# Fitting a helical minibinder to a carrier domain

The site on this carrier domain-containing protein poses a mixed chemical problem. Methionine and isoleucine side chains lie close to hydroxyl groups and to charges of both signs. Covering nonpolar surface is generally favorable, but taking water away from a polar group has a cost, and a binder must manage both within a small area.

Target sequence: MERNEVLEQLQGIFRSVLNEPELQLNFDMSTNDIDNWDSITNMTIISEIESRYGIHFKMRDIIKSKNVGDMCDVIIRNS

The binder is a 66-residue miniprotein that meets the site with two helices.

Starting design: SLHLHHIREMARRVSRLAVELGDTVANGEGSDREVREEADLLADLTGILTMVIRQQIERRANGVPD

Computed backbone of the complex, before any changes:
Amino acid sequence: MERNEVLEQLQGIFRSVLNEPELQLNFDMSTNDIDNWDSITNMTIISEIESRYGIHFKMRDIIKSKNVGDMCDVIIRNS
Amino acid sequence: SLHLHHIREMARRVSRLAVELGDTVANGEGSDREVREEADLLADLTGILTMVIRQQIERRANGVPD
Repeated sequence: MERNEVLEQLQGIFRSVLNEPELQLNFDMSTNDIDNWDSITNMTIISEIESRYGIHFKMRDIIKSKNVGDMCDVIIRNS
Repeated sequence: SLHLHHIREMARRVSRLAVELGDTVANGEGSDREVREEADLLADLTGILTMVIRQQIERRANGVPD
């Protein structure tokens, strides 16, 4: 699965969880770039990712994911 | 503040992360720095969860409708 394909799928998840239907996601975005993305919504986003891809984010994966690109890389590595 | 719908999901996440951290320490895995970062994350999430629960209890004690 390619990084850009994963990004497109994450955009759908972020738009839904954050209630931001026009959000355009990019790899460099972090919680600092999106107001509704915080510790609480991050856990919801991660749960949606785990369910969609059938994978598990370890605690190290959560901590090391500084931006959307890092999340994509966790998905690719564990898919 | 958290919606009530998210309390159950957050509690399950916190529980899973606590078990994962306990296993990491018991198995001797990770550096001291990594374990501290994981413990800090768990503490932060637990604190948020308990704060929301306490706020809900306080609302009910004061007669505030849901």

All structures here are computed, and every statement about binding is a prediction drawn from a modeled interface, with nothing measured. Each trial edits the parent, meaning the best design so far, and is compared with it. Edits always refer to binder positions.

At the start, binder helix 1 runs from target Met43, Ser47 and Glu50 to the target loop around His56. Binder helix 2 faces target Met59, Arg60, Ile62 and Ile63, then continues toward target Met43 and Ile40.

## The surface around target Met59

Trial 1 is E38W. In this variant, predicted recognition of the target is poorer than in the parent. Binder Glu38, on helix 2, lies against target Met59 and Ile63 while its carboxylate forms a salt bridge with target Arg60. Tryptophan replaces that flexible acid with a large, rigid ring system. The variant cannot be placed reliably on the target, so a poor fit of the ring is only an inference.

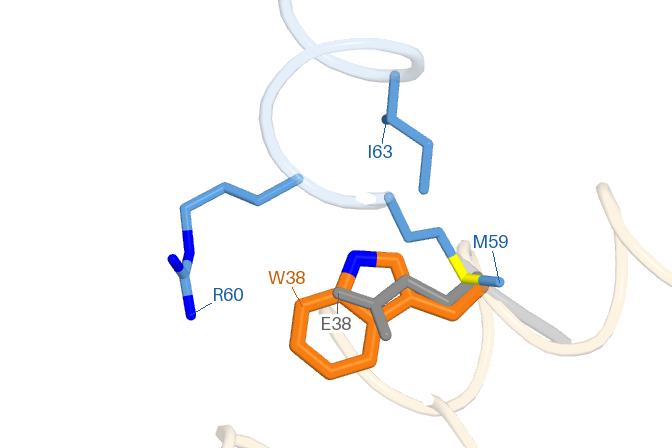
E38W beside target Met59, Arg60 and Ile63, with the old side chain in gray, the new one in orange and target residues in blue. In every panel, a dashed line is a polar contact in that particular model; the discussion ignores those that don't recur across predictions.

Trial 2 assesses L41I, whose modeled binding is weaker than the parent's. Binder Leu41, on helix 2, sits against a nonpolar cluster of target Met59, Ile62 and Ile63. Isoleucine has the same size but branches at the beta carbon, next to the backbone, which changes its shape and suits a helix less well. Either could matter, though there is no dependable model of this complex to show which.

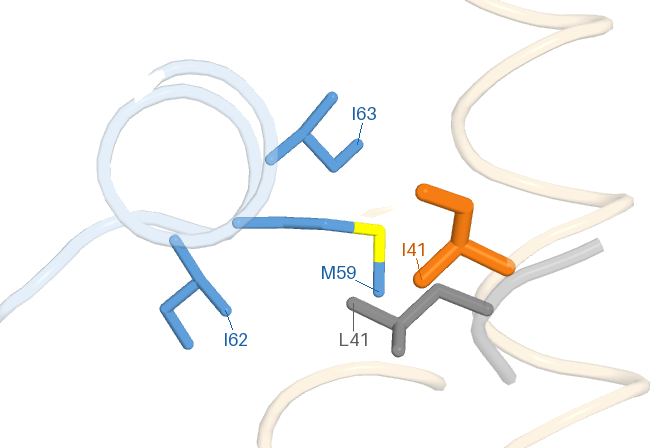
L41I with target Met59, Ile62 and Ile63.

Trial 3 is L17F, after which the computed interface is plausibly far more stable. On binder helix 1, Leu17 touches only target Met59, whereas Phe17 reaches target Lys58 and Ile62 as well. Binder Glu20 also gains packing against target Met59, while binder Arg13 loses its contact with target Met43. The broad, flat ring probably fills space that leucine leaves open, covering more nonpolar surface. L17F is carried forward.

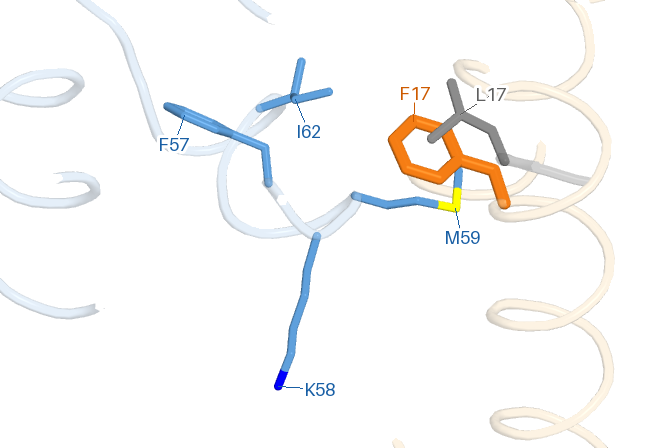
L17F with target Phe57, Lys58, Met59 and Ile62.

Trial 4 is F17L+L41E. Following these edits, predicted binding is greatly reduced. The first removes the ring that spans target Lys58, Met59 and Ile62. The second puts a carboxylate where binder Leu41 meets the nonpolar cluster, and burying an unpaired charge is usually costly. No trustworthy arrangement of the complex emerges. Since the reversal alone is expected to cost a great deal, the share due to Glu41 is unknown.

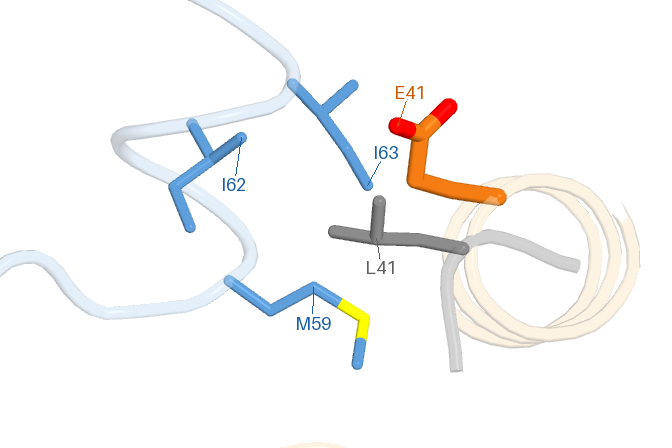
L41E with target Met59, Ile62 and Ile63.

Trial 5 is F17M+E37I, after which the binder is predicted to bind far more loosely. Binder Met17 keeps only the contact with target Met59. On helix 2, binder Ile37 still touches target Ile63 but cannot make the salt bridge that Glu37 forms with target Arg60. Binder Glu20 and Glu34 also lose packing. A smaller covered surface and a missing ion pair may both contribute, and this trial does not separate them.

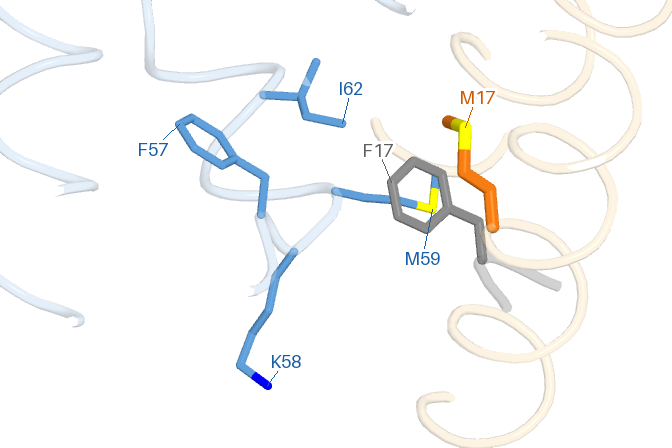
F17M with target Phe57, Lys58, Met59 and Ile62.

## Along binder helix 2

Trial 6 is E38V, which in this binder sharply reduces predicted binding. The parent's Glu38 rests on target Met59, Arg60 and Ile63 and pairs with the arginine's charge. Valine is shorter, uncharged and beta-branched, so reach, charge and helix preference all change at once. The variant's position on the target is too uncertain for contacts to settle the cause. Nonpolar neighbors evidently do not guarantee that a nonpolar replacement will fit.

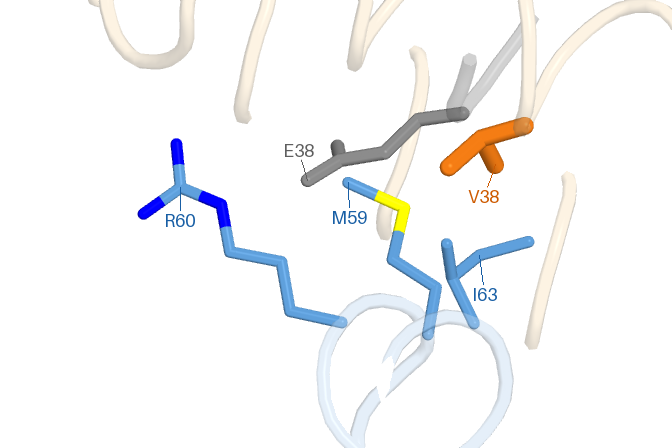
E38V with target Met59, Arg60 and Ile63.

Trial 7 is L45K+I48W, and here computed recognition of the target is about equal to the parent's. Binder Lys45 keeps the contact that leucine makes with target Met43 and adds a hydrogen bond to the backbone of target Ser39. Lysine's long hydrocarbon stem can plausibly stand in for leucine. Binder Trp48 stays on target Ile40 but lacks isoleucine's packing against target Ser39. The edits may offset each other or each matter little, and neither is kept.

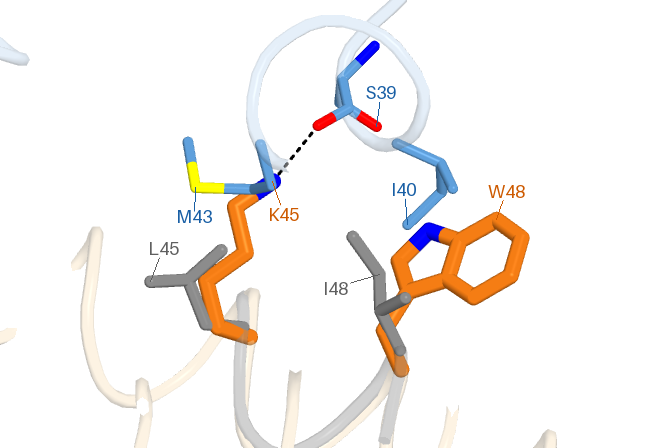
L45K+I48W with target Ser39, Ile40 and Met43.

Trial 8 examines E37Q+E38V, whose expected binding is far weaker than the parent's. Both binder glutamates form salt bridges with target Arg60, and neither replacement is charged. The model offers no reliable view of the new contacts. It is tempting to blame the lost charges, but E38V alone already gives a large predicted loss, so the pair says little about Gln37.

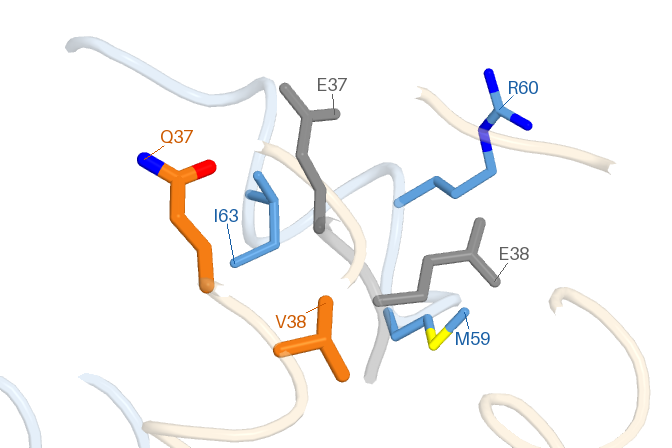
E37Q+E38V with target Met59, Arg60 and Ile63.

Trial 9 is E38A, and the modeled interface after it is plausibly less stable. Binder Ala38 still touches target Met59 and Ile63 but no longer reaches target Arg60. Contacts shift on helix 1 too: binder Leu21 and Thr24 meet target Met59, Glu20 loses its packing, and Arg13 trades a hydrogen bond to target Ser47 for contact with target Met43. Alanine gives up the same charge as valine at a smaller predicted cost, which suggests that valine's branching carries a penalty of its own.

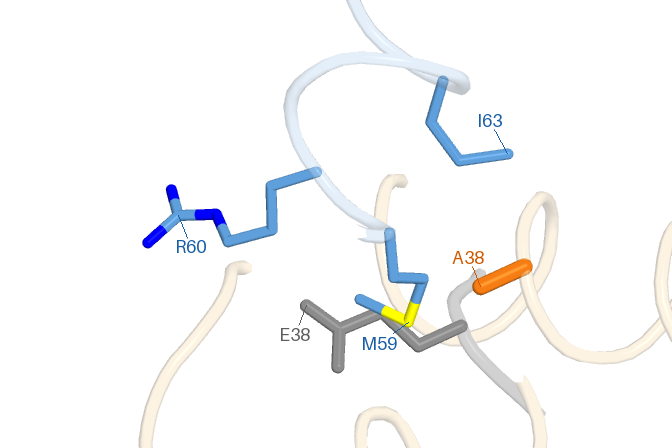
E38A with target Met59, Arg60 and Ile63.

## From target Met43 across to Ile62

Trial 10 is E9V+R13F. Following these edits on helix 1, predicted binding is greatly enhanced. Binder Glu9 has no steady partner, whereas Val9 lies against target Met43. Binder Arg13 makes a hydrogen bond to target Ser47 and a salt bridge with target Glu50. Phe13 gives up both and spreads across target Met43, Ile46, Ser47 and Glu50.

Nearby, binder His6 gains packing on target Ile40 and a hydrogen bond to target Thr44, and binder Arg16 bonds to the backbone of target Phe57. Binder Glu37 loses touch with target Ile63. This face of the target helix seems to reward nonpolar cover more than the polar links it replaces, although neither edit can be credited alone. Both are carried forward.

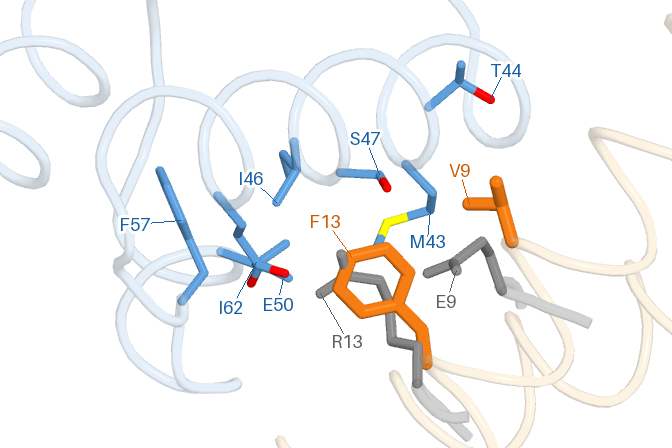
E9V+R13F with target Met43, Ile46, Ser47, Glu50 and neighboring residues.

Trial 11 is F17M, after which the binder is expected to bind more loosely. In this parent, Phe17 contacts target Met59 and Ile62, while Met17 reaches only target Met59. Methionine is nonpolar but narrow and flexible. Like leucine at this position, it misses target Ile62, which supports the inference that the breadth of the ring is what counts.

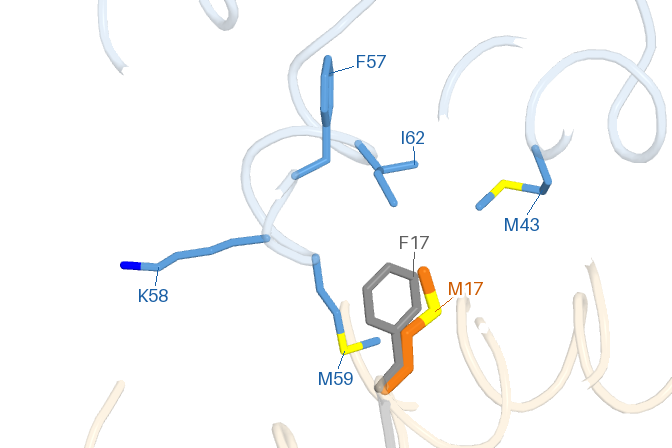
F17M with target Met43, Phe57, Lys58, Met59 and Ile62.

Trial 12 is L41F, which in this binder leaves predicted binding essentially unaltered. Binder Phe41 meets target Met59, Ile62 and Ile63 just as leucine does, and binder Val52 gains a contact with target Ile40. Set beside L41I, this suggests that the position accepts extra bulk more readily than branching near the backbone. The parent keeps Leu41.

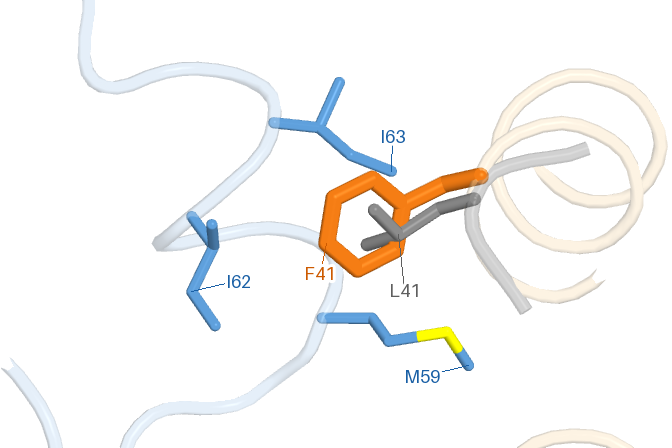
L41F with target Met59, Ile62 and Ile63.

Trial 13 is F13W+R16Y, a variant whose modeled recognition of the target is poorer than the parent's. Binder Trp13 retains most of phenylalanine's packing, reaches target Ile62, and forms hydrogen bonds to target Ser47 and the backbone of target Met43. Binder Tyr16 touches and hydrogen-bonds to target His56, but lacks arginine's salt bridge with target Glu50 and its bond to the backbone of target Phe57.

Binder Leu41 also loses target Ile62, and binder His6 loses its bond to target Thr44. The larger ring at position 13 may crowd its neighbors, or the arginine's links may be missed. Either way, new contacts at one residue must be weighed against losses across the interface.

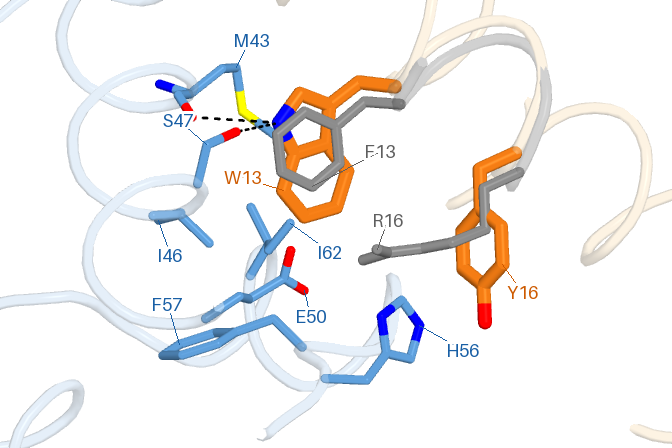
F13W+R16Y with target Met43, Ile46, Ser47, Glu50, His56, Phe57 and Ile62.

## Around target Ile40 and Arg60

Trial 14 assesses H6F, whose computed binding is on par with the parent's. Near the start of helix 1, binder Phe6 keeps histidine's contact with target Ile40 but cannot hydrogen-bond to target Thr44. Packing also lapses between binder Val9 and target Met43, and between binder Glu38 and target Arg60. Either ring appears adequate here, and the hydrogen bond seems dispensable. His6 stays.

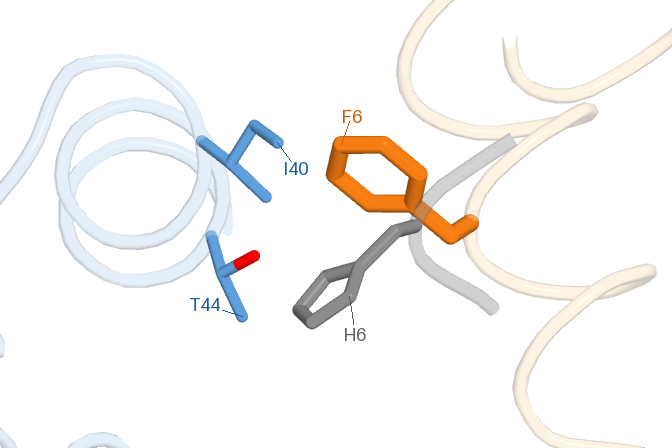
H6F with target Ile40 and Thr44.

Trial 15 is E37R, and the predicted interface is plausibly as stable as before. Binder Arg37 loses the salt bridge with target Arg60 and leans on target Ile63 instead. Binder Glu38 loses its own bridge to that arginine, and both it and binder Glu34 stop packing there. The contacts do not explain why a charge reversal costs so little, though ion pairs exposed to water often contribute only modestly. The edit is not kept.

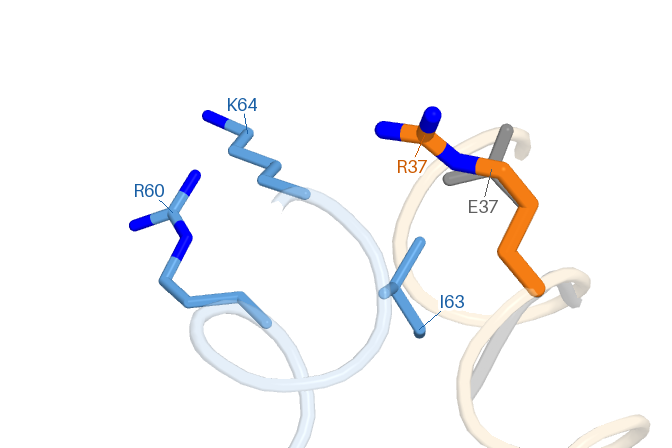
E37R with target Arg60, Ile63 and Lys64.

Trial 16 is V52L, after which the binder is predicted to bind more tightly. Binder position 52 lies far along helix 2, where valine and leucine alike only graze target Ile40. Elsewhere, binder Val9 gains contact with target Ser47, and binder His6 loses its bond to target Thr44. These contacts do not account for the gain. One possibility is that leucine, which favors helices more than valine does, steadies the binder itself. V52L is carried forward.

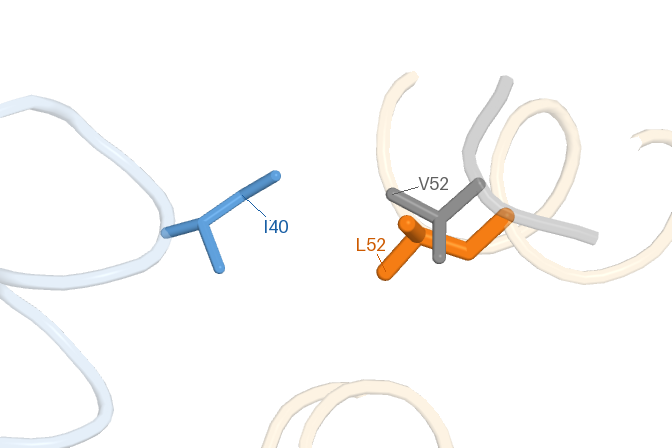
V52L with target Ile40.

Trial 17 is H3L+E38Q. Following these edits, modeled binding is about unchanged. Binder position 3 has no lasting target contact as either histidine or leucine. Binder Gln38 keeps the packing on target Met59 and Ile63 without the salt bridge to target Arg60. That arginine also loses its bridge to binder Glu37 and its packing with binder Glu34, while binder Leu21 gains target Met59. Glutamine may preserve enough of glutamate's shape to serve. The parent stays as it is.

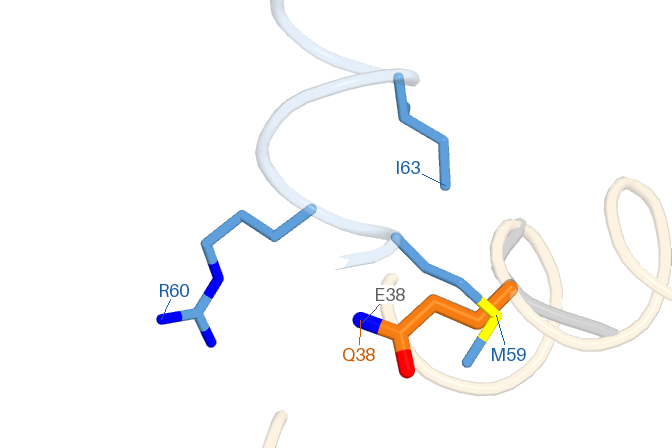
E38Q with target Met59, Arg60 and Ile63.

Trial 18 is E38Q alone, after which the binder is expected to bind much as before. The same contacts change as in the previous trial, so H3L appears to have little effect. In this parent, charge at binder position 38 seems unnecessary. The predicted losses with alanine, valine and tryptophan point instead to length and shape, with the caution that those edits are made in earlier parents. Glu38 is retained.

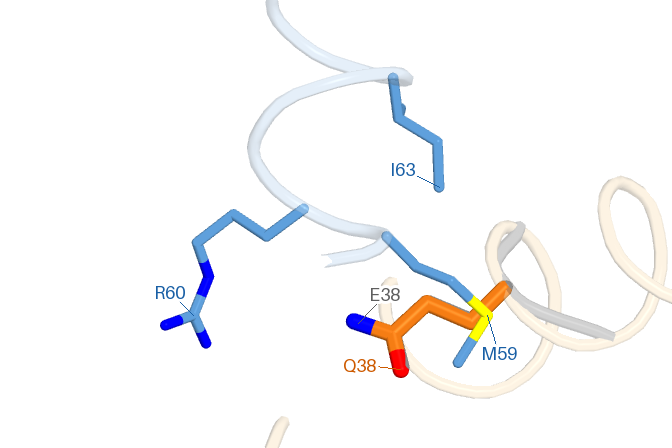
E38Q beside target Met59, Arg60 and Ile63.

## The interface as a whole

The best design overall carries E9V+R13F+L17F+V52L. It is predicted to bind far better than the starting design, and its interface is modeled with confidence.

Final sequence: SLHLHHIRVMARFVSRFAVELGDTVANGEGSDREVREEADLLADLTGILTMLIRQQIERRANGVPD

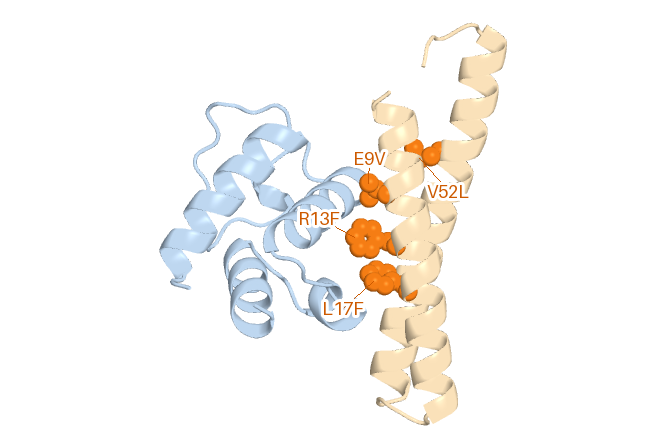
The whole final complex, with the target in pale blue, the binder in pale orange and the side chains that differ from the start as orange spheres.

The predictions favor a continuous nonpolar face stretching from target Met43 and Ile46 to target Met59, Ile62 and Ile63. On binder helix 1, that means phenylalanine at position 17, in preference to leucine or methionine, and Val9 with Phe13, a pair whose benefit is seen only together. Beside them, binder Arg16 and Glu20 supply hydrogen bonds to the target backbone, although neither is tested alone.

On binder helix 2, the predictions favor leucine or phenylalanine at 41, a side chain shaped like glutamate or glutamine at 38, and leucine over valine at 52. Binder positions 3, 6, 45 and 48 accept the changes tried, as does 37 with arginine, and salt bridges to target Arg60 appear optional in the later parents.

The predictions disfavor beta-branched residues at binder positions 38 and 41, alanine or tryptophan at 38, and Trp13 combined with Tyr16. A charge at 41 is chemically suspect, though never isolated. Above all, they favor side chains whose shapes fit the target's methionines and isoleucines.